Target, a phytocyanin domain-containing protein from Acer: MGLKFNKLAFVLVALALLETSTAWTEHVVGDSLGWVVPPGGATPYSYSTWAANYTFNVTDVLVFNFPSGRHDVAEVTKAAFDACNTTSPISRETNSPVNINLNSAGDHYYICTFNNHCARGQKLAINVTSVQSSQFRHQHCL

Starting nanobody, numbered sequentially: DVQLQESGGGLVQAGGSLRLSCAASGSILSLYSIGWWRQAPGKEREFVARIINRVDIKLADSVKGRFTISIDSAENTLALQMNRLKPEDTAVYYCFAALEAAYWGQGTQVTVSS

The two are predicted to dock like this:
């Protein structure tokens, strides 16, 4: 009698686990602050502190919210990121909201190319971890 | 640069209400984002409420149903109505504004006694 009730509970738990195991995560950069030149002063904001609160996986999405015409999102090399060099980005997106798919593992670097925004702290570095390939292979066996 | 000045903080008993106001040096309606953050002693500054593009309101879960954020365009001020205050609402409250850069105000102390 108890085993019959447990079968329904197992099915519901399995469906919930499937839903949680199949999704990518959207990461809203800066949360409610958004993508801006961050405030300085006694309690400065940093996107590196924001990034430390999350794990970034391949297939996840970064979402950048900002006022149109005031900012952009440029993926850059580490050297350009460190120097805030805006001249040769890997890619550049200008239309807010900007959605960036995380398609490869490793370090990824983003800046705003407007004015001195990068030098004023509008820059983000993340490390993207790979999706476990064995889980992908089992999922593709459908 | 945007200059921000908070007012309306004070001491209030739990269950009471306060209304905070923030005056900005330029037109509030020209800003992308305006809102409130707070900082309790020994804690990091945390989000409370904001308005984006004059219409898109978000509140922190901890204050939903108790706090209301609004713009008074005639007075060029941002307001935070705080009802059913709890001791854990005790903090310095900072006005926040953003367009190109983000700015904090000077802060106003809110103390909620049990």
């Amino acid at each position: 009698m108890g085993l019959k009730f447990n079968k329904l509970a197992f099915v519901l738990v399995a469906l919930a686990l499937l839903e949680t195991s199949t999704a990518w995560t959207e990461h809203v950069v800066g949360d409610s602050l958004g993508w801006v030149v961050p405030p300085g002063g006694a309690t400065p904001y940093s996107y590196s502190t924001w990034a430390a609160n999350y794990t970034f996986n391949v297939t996840d999405v970064l979402v950048f919210n900002f006022p149109s015409g005031r900012h952009d999102v440029a993926e850059v090399t580490k050297a350009a990121f460190d120097a805030c060099n805006t001249t040769s980005p890997i890619s550049r997106e200008t239309n807010s909201p900007v959605n960036i798919n995380l398609n490869s593992a490793g370090d990824h670097y983003y800046i705003c190319t407007f004015n001195n925004h990068c030098a004023r702290g509008q820059k983000l570095a993340i490390n993207v971890t790979s999706v476990q390939s064995s889980q992908f292979r089992h999922q593709h066996c459908l | 640069d945007v200059q921000l000045q908070e007012s309306g903080g004070g001491l209030v008993q739990a269950g009471g209400s306060l209304r905070l106001s923030c005056a900005a040096s330029g037109s509030i309606l020209s800003l992308y984002s305006i809102g409130w953050w707070r900082q309790a002693p020994g804690k990091e500054r945390e989000f409370v409420a904001r308005i984006i593009n004059r219409v898109d309101i978000k509140l922190a879960d901890s204050v939903k149903g108790r706090f209301t954020i609004s713009i008074d365009s005639a007075e060029n001020t941002l307001a935070l109505q705080m009802n059913r205050l709890k001791p854990e609402d005790t903090a310095v409250y900072y006005c926040f504004a953003a367009l190109e850069a983000a700015y904090w105000g000077q802060g106003t102390q809110v103390t909620v006694s049990s």

All structures and outcomes here are computed predictions, not measurements.

Trial 1. Does changing I to R at position 52, in CDR2, make binding worse than in the starting design?

Prediction: No, it's better, and this variant becomes the reference. I52 has no steady contact, whereas R52 hydrogen-bonds to the backbone of target S32, probably helped by its long reach and polar tip.

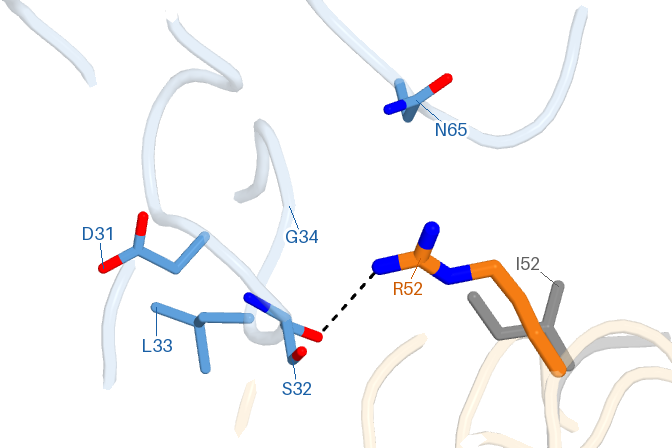
I to R at 52 near target D31, S32, L33, G34 and N65, with the old side chain gray, the new orange and the target blue. The close-ups each come from a single predicted structure, whose polar contacts are dashed; the discussion ignores those that don't recur across predictions.

Trial 2. Is S to I at position 33, in CDR1, an upgrade for binding?

Prediction: No, it's a sideways move, so the reference stays. Unlike serine, isoleucine grazes target S32, L33 and G34. New packing appears elsewhere, but binder R52 loses its hydrogen bond, and the effects may cancel.

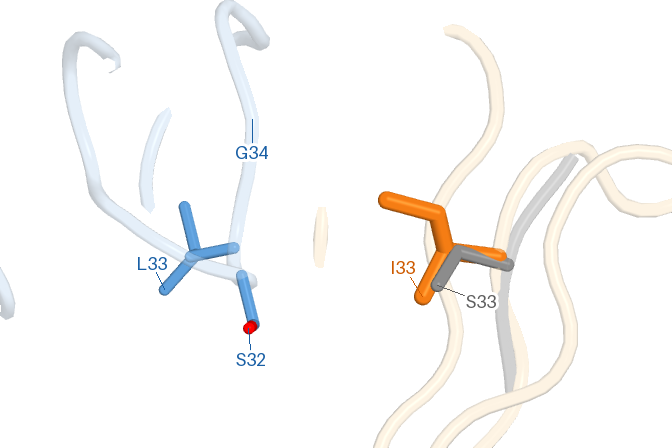
S to I at 33, with target S32, L33 and G34.

Trial 3. Do Y to L at position 32 (CDR1) and A to Y at position 98 (CDR3) strengthen binding?

Prediction: No, binding weakens greatly, and no reliable pose emerges. In the reference, binder Y32 rests against target F66 and P67 and hydrogen-bonds to the F66 backbone, while binder A98 skims target V36. Losing one ring or crowding in another could be responsible.

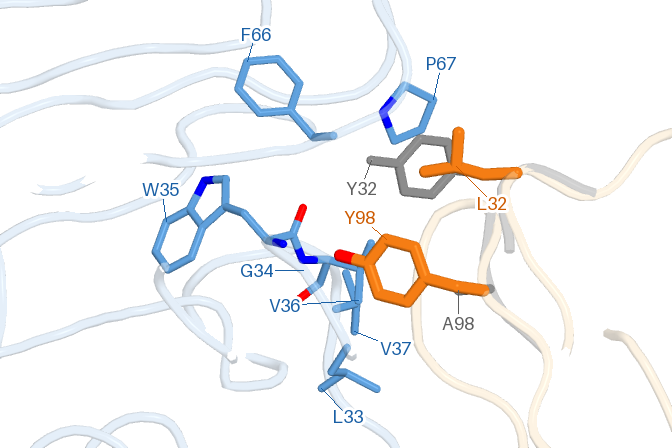
Y to L at 32 and A to Y at 98, laid onto the earlier pose near target L33 to V37, F66 and P67.

Trial 4. Is the variant with K to F at position 58, in CDR2, a worse binder than the reference?

Prediction: Yes, worse. Lysine only brushes target S32, and phenylalanine finds no steady partner. So small a difference in contacts does not explain the drop.

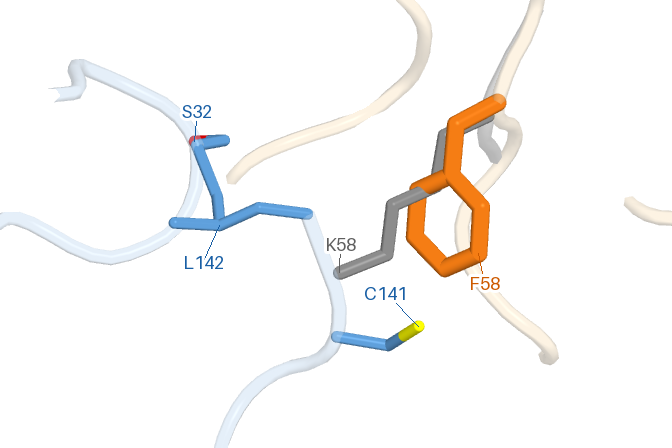
K to F at 58, with target S32, C141 and L142.

Trial 5. Are Y to N at position 32 and L to F at position 99 (CDR3) an upgrade?

Prediction: No, they are a large downgrade, leaving the pose uncertain. Binder L99 ordinarily nestles against target P67 and R70, with a backbone hydrogen bond to H71. Phenylalanine may fit poorly there, or asparagine may fail to replace the aromatic packing of binder Y32.

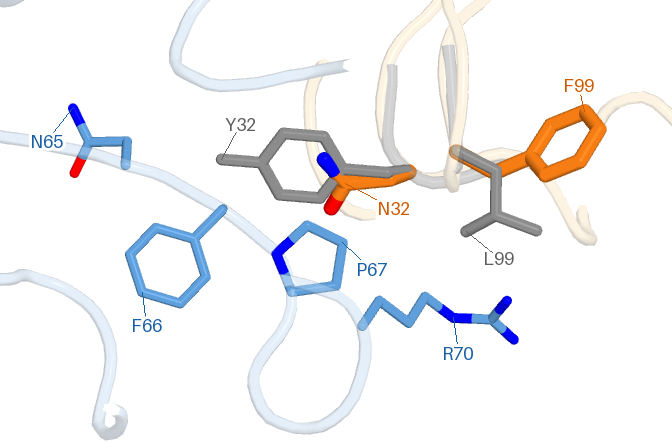
Y to N at 32 and L to F at 99, with target N65, F66, P67 and R70.

Trial 6. Does R to L at position 50, in CDR2, bring about stronger binding?

Prediction: No, binding weakens. Arginine hardly reaches target S32, while leucine packs against it, as binder W37 now does too. The added contact leaves the loss unexplained, though a greasy side chain may be a poor partner for serine.

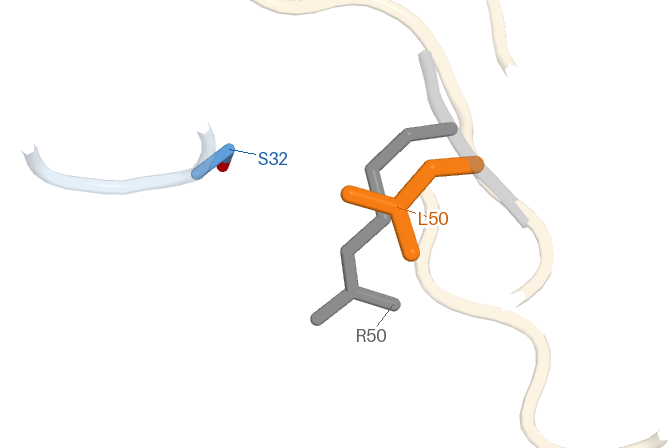
R to L at 50, with target S32.

Trial 7. Is binding worse with S to I at position 33 plus Y to F at position 103 (CDR3)?

Prediction: Yes, worse. Binder I33 lightly touches target S32 and L33, and either ring at 103 just grazes target P39. The cost may lie elsewhere: binder W37 loses its packing against target L33, and binder R52 its hydrogen bond.

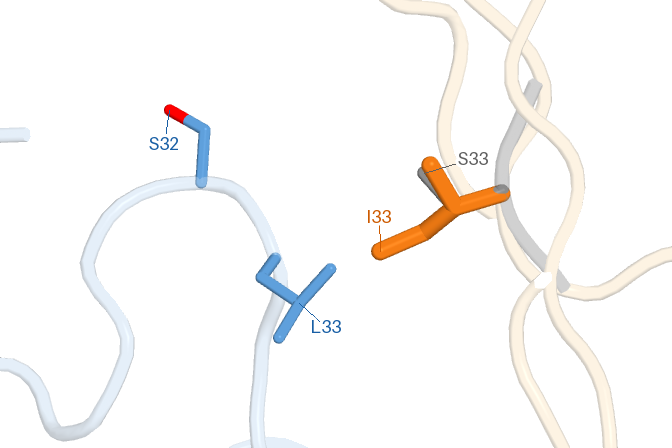
S to I at 33, with target S32 and L33.

Trial 8. Do L to I at position 99 and A to D at position 102, both in CDR3, upgrade the reference?

Prediction: No, it's a steep downgrade, and the binder cannot be placed with confidence. In the reference, binder A102 pairs backbones with target V37 and lies against P39. Aspartate may be unwelcome beside these nonpolar residues, or isoleucine's branching may spoil the fit against target P67 and R70.

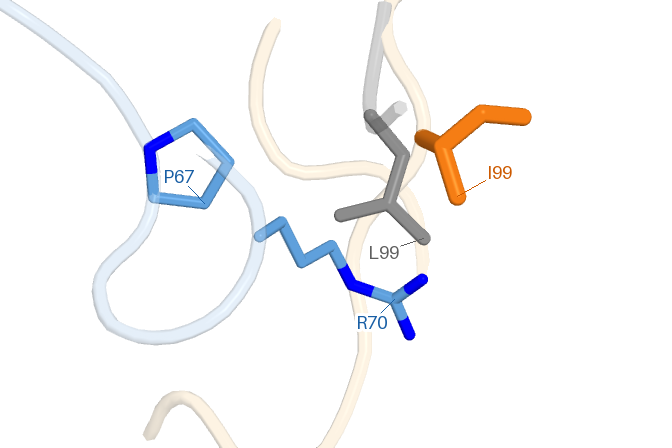
L to I at 99, laid onto the earlier pose beside target P67 and R70.

Trial 9. Do A to G at position 102 and Y to R at position 103 give stronger binding?

Prediction: Yes, stronger binding results, and both changes join the reference. Glycine keeps the backbone bond to target V37 but gives up packing on P39, which arginine, like tyrosine, only skims. Binder W37, F96 and W104 gain contacts with target S32, P39 and L33 respectively. The binder may settle more snugly, though neither change can be credited alone.

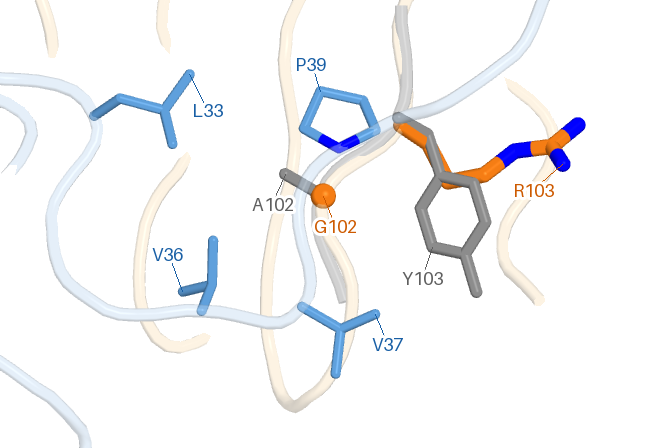
A to G at 102 and Y to R at 103, with target L33, V36, V37 and P39.

Trial 10. Is the variant with R to L at position 52 and F to W at position 96 (CDR3) worse at binding?

Prediction: Yes, far worse. Leucine cannot make arginine's hydrogen bond to target S32. Tryptophan keeps phenylalanine's contacts with target L33 and P39 and adds V36. The missing arginine is a plausible cause, but the larger ring may also hurt.

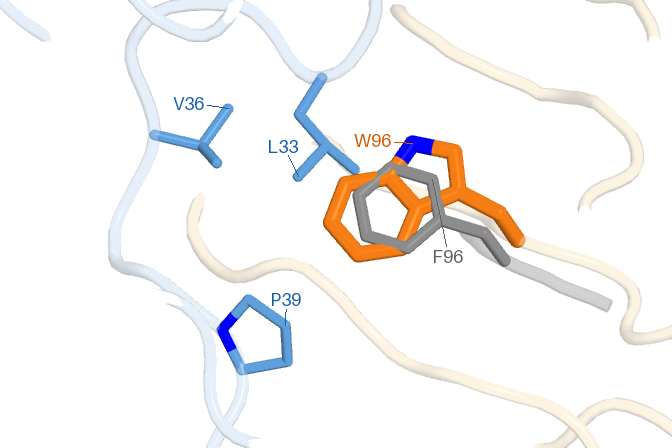
F to W at 96, with target L33, V36 and P39.

Trial 11. Is pairing L to F at position 99 with G to D at position 102 an upgrade?

Prediction: No, it's a severe downgrade, with no dependable pose. The replaced residues hold CDR3 against target R70, H71 and V37. Each change has appeared in another damaging pair, so both are suspect and neither is isolated.

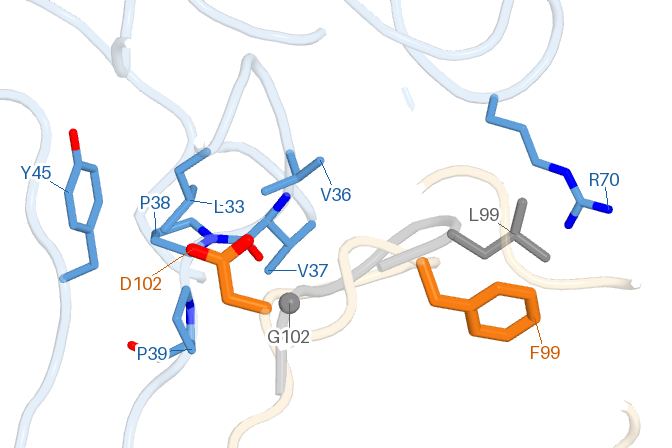
L to F at 99 and G to D at 102, laid onto the earlier pose near target V37, P39 and R70.

Trial 12. Does R to K at position 52 tighten binding?

Prediction: No, binding weakens sharply. Lysine loses the hydrogen bond to target S32 and merely brushes N65. Since the positive charge is preserved, arginine's reach and broad, flat tip seem to be what matter.

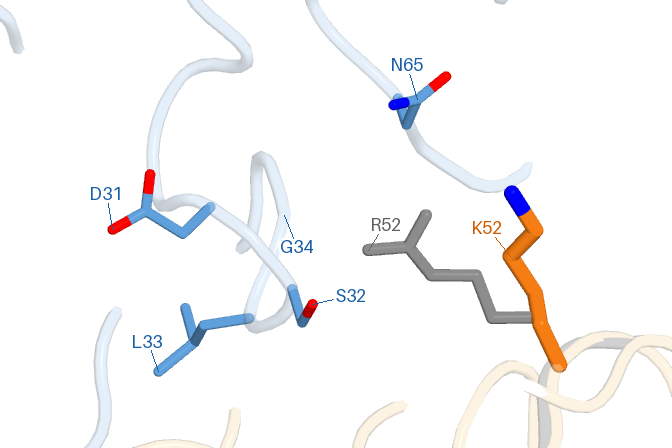
R to K at 52, with target D31 to G34 and N65.

Trial 13. Do L to N at position 99 and E to R at position 100, in CDR3, make a worse binder?

Prediction: Yes, much worse, and its placement is unresolved. In the reference, binder E100 forms a salt bridge with target R70, contacts H117 and makes backbone bonds to V37 and H71. Reversing its charge probably repels target R70, while asparagine removes leucine's nonpolar surface from the same spot.

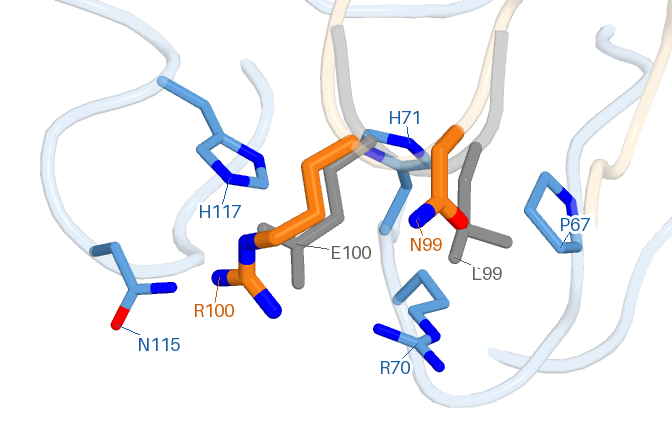
L to N at 99 and E to R at 100, laid onto the earlier pose near target R70, H71 and H117.

Trial 14. Is L to E at position 99 an upgrade over the reference?

Prediction: No, it's a downgrade. Glutamate forms a salt bridge with target R70, and binder E100 gains a hydrogen bond to target N115. However, leucine's packing on target R70 and its backbone bond to H71 disappear, and these are apparently worth more.

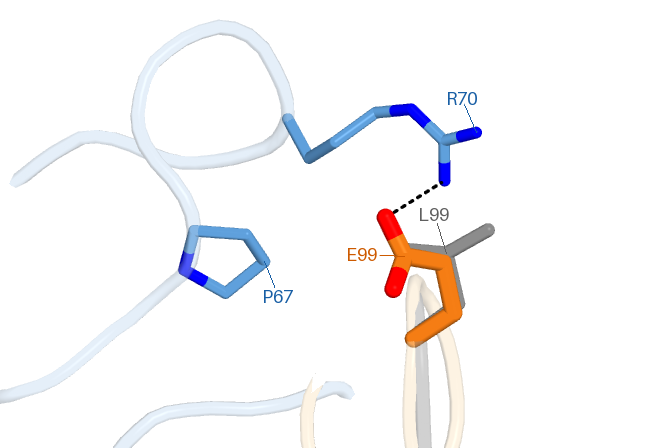
L to E at 99, with target P67 and R70.

Trial 15. Do S to I at position 33 and G to Q at position 102 bring about stronger binding?

Prediction: Yes, binding strengthens, and both changes are kept. Glutamine retains the backbone pairing with target V37, lies along P38 and P39, and hydrogen-bonds to the backbone of target Y45. Isoleucine again grazes target S32 to G34. Binder R45 shifts its hydrogen bond from target T43 to Y45, and binder Y32 reaches target N65, while binder R52 loses its bond to target S32 and binder F96 leaves target P39. Glutamine's contacts suggest an explanation, but it is never tested alone.

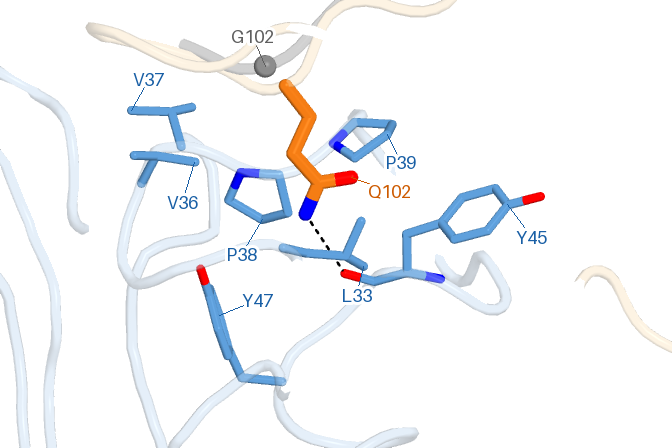
G to Q at 102, with target V37, P38, P39 and Y45.

The best design overall carries I33, R52, Q102 and R103. It has a confidently modelled interface and is predicted to bind far better than the starting nanobody.

Final sequence: DVQLQESGGGLVQAGGSLRLSCAASGSILSLYIIGWWRQAPGKEREFVARIRNRVDIKLADSVKGRFTISIDSAENTLALQMNRLKPEDTAVYYCFAALEAQRWGQGTQVTVSS

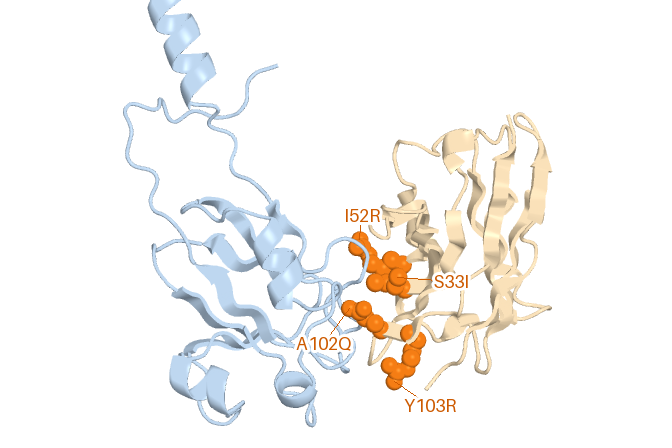
The final complex, with the target pale blue, the binder pale orange and the changed side chains as orange spheres.

Against this target, the predictions favor a binder whose CDR3 pairs backbones with target V37 through positions 100 and 102. They favor leucine at 99 against target P67 and R70, glutamate at 100 near target R70, H117 and R120, and, alongside binder I33, glutamine at 102 along target P38 and P39. Binder Y32 covers target N65 to P67, and position 52 prefers arginine, which ends up against target N65. The aromatic binder residues W37, F47, F96 and W104 gather around target S32 and L33.

The predictions argue against lysine at 52, glutamate at 99, leucine at 50 and phenylalanine at 58. With less certainty, because these come only in paired changes, they also discourage replacing binder Y32, enlarging 96 or 98, putting other side chains at 99, reversing the charge at 100 and placing aspartate at 102.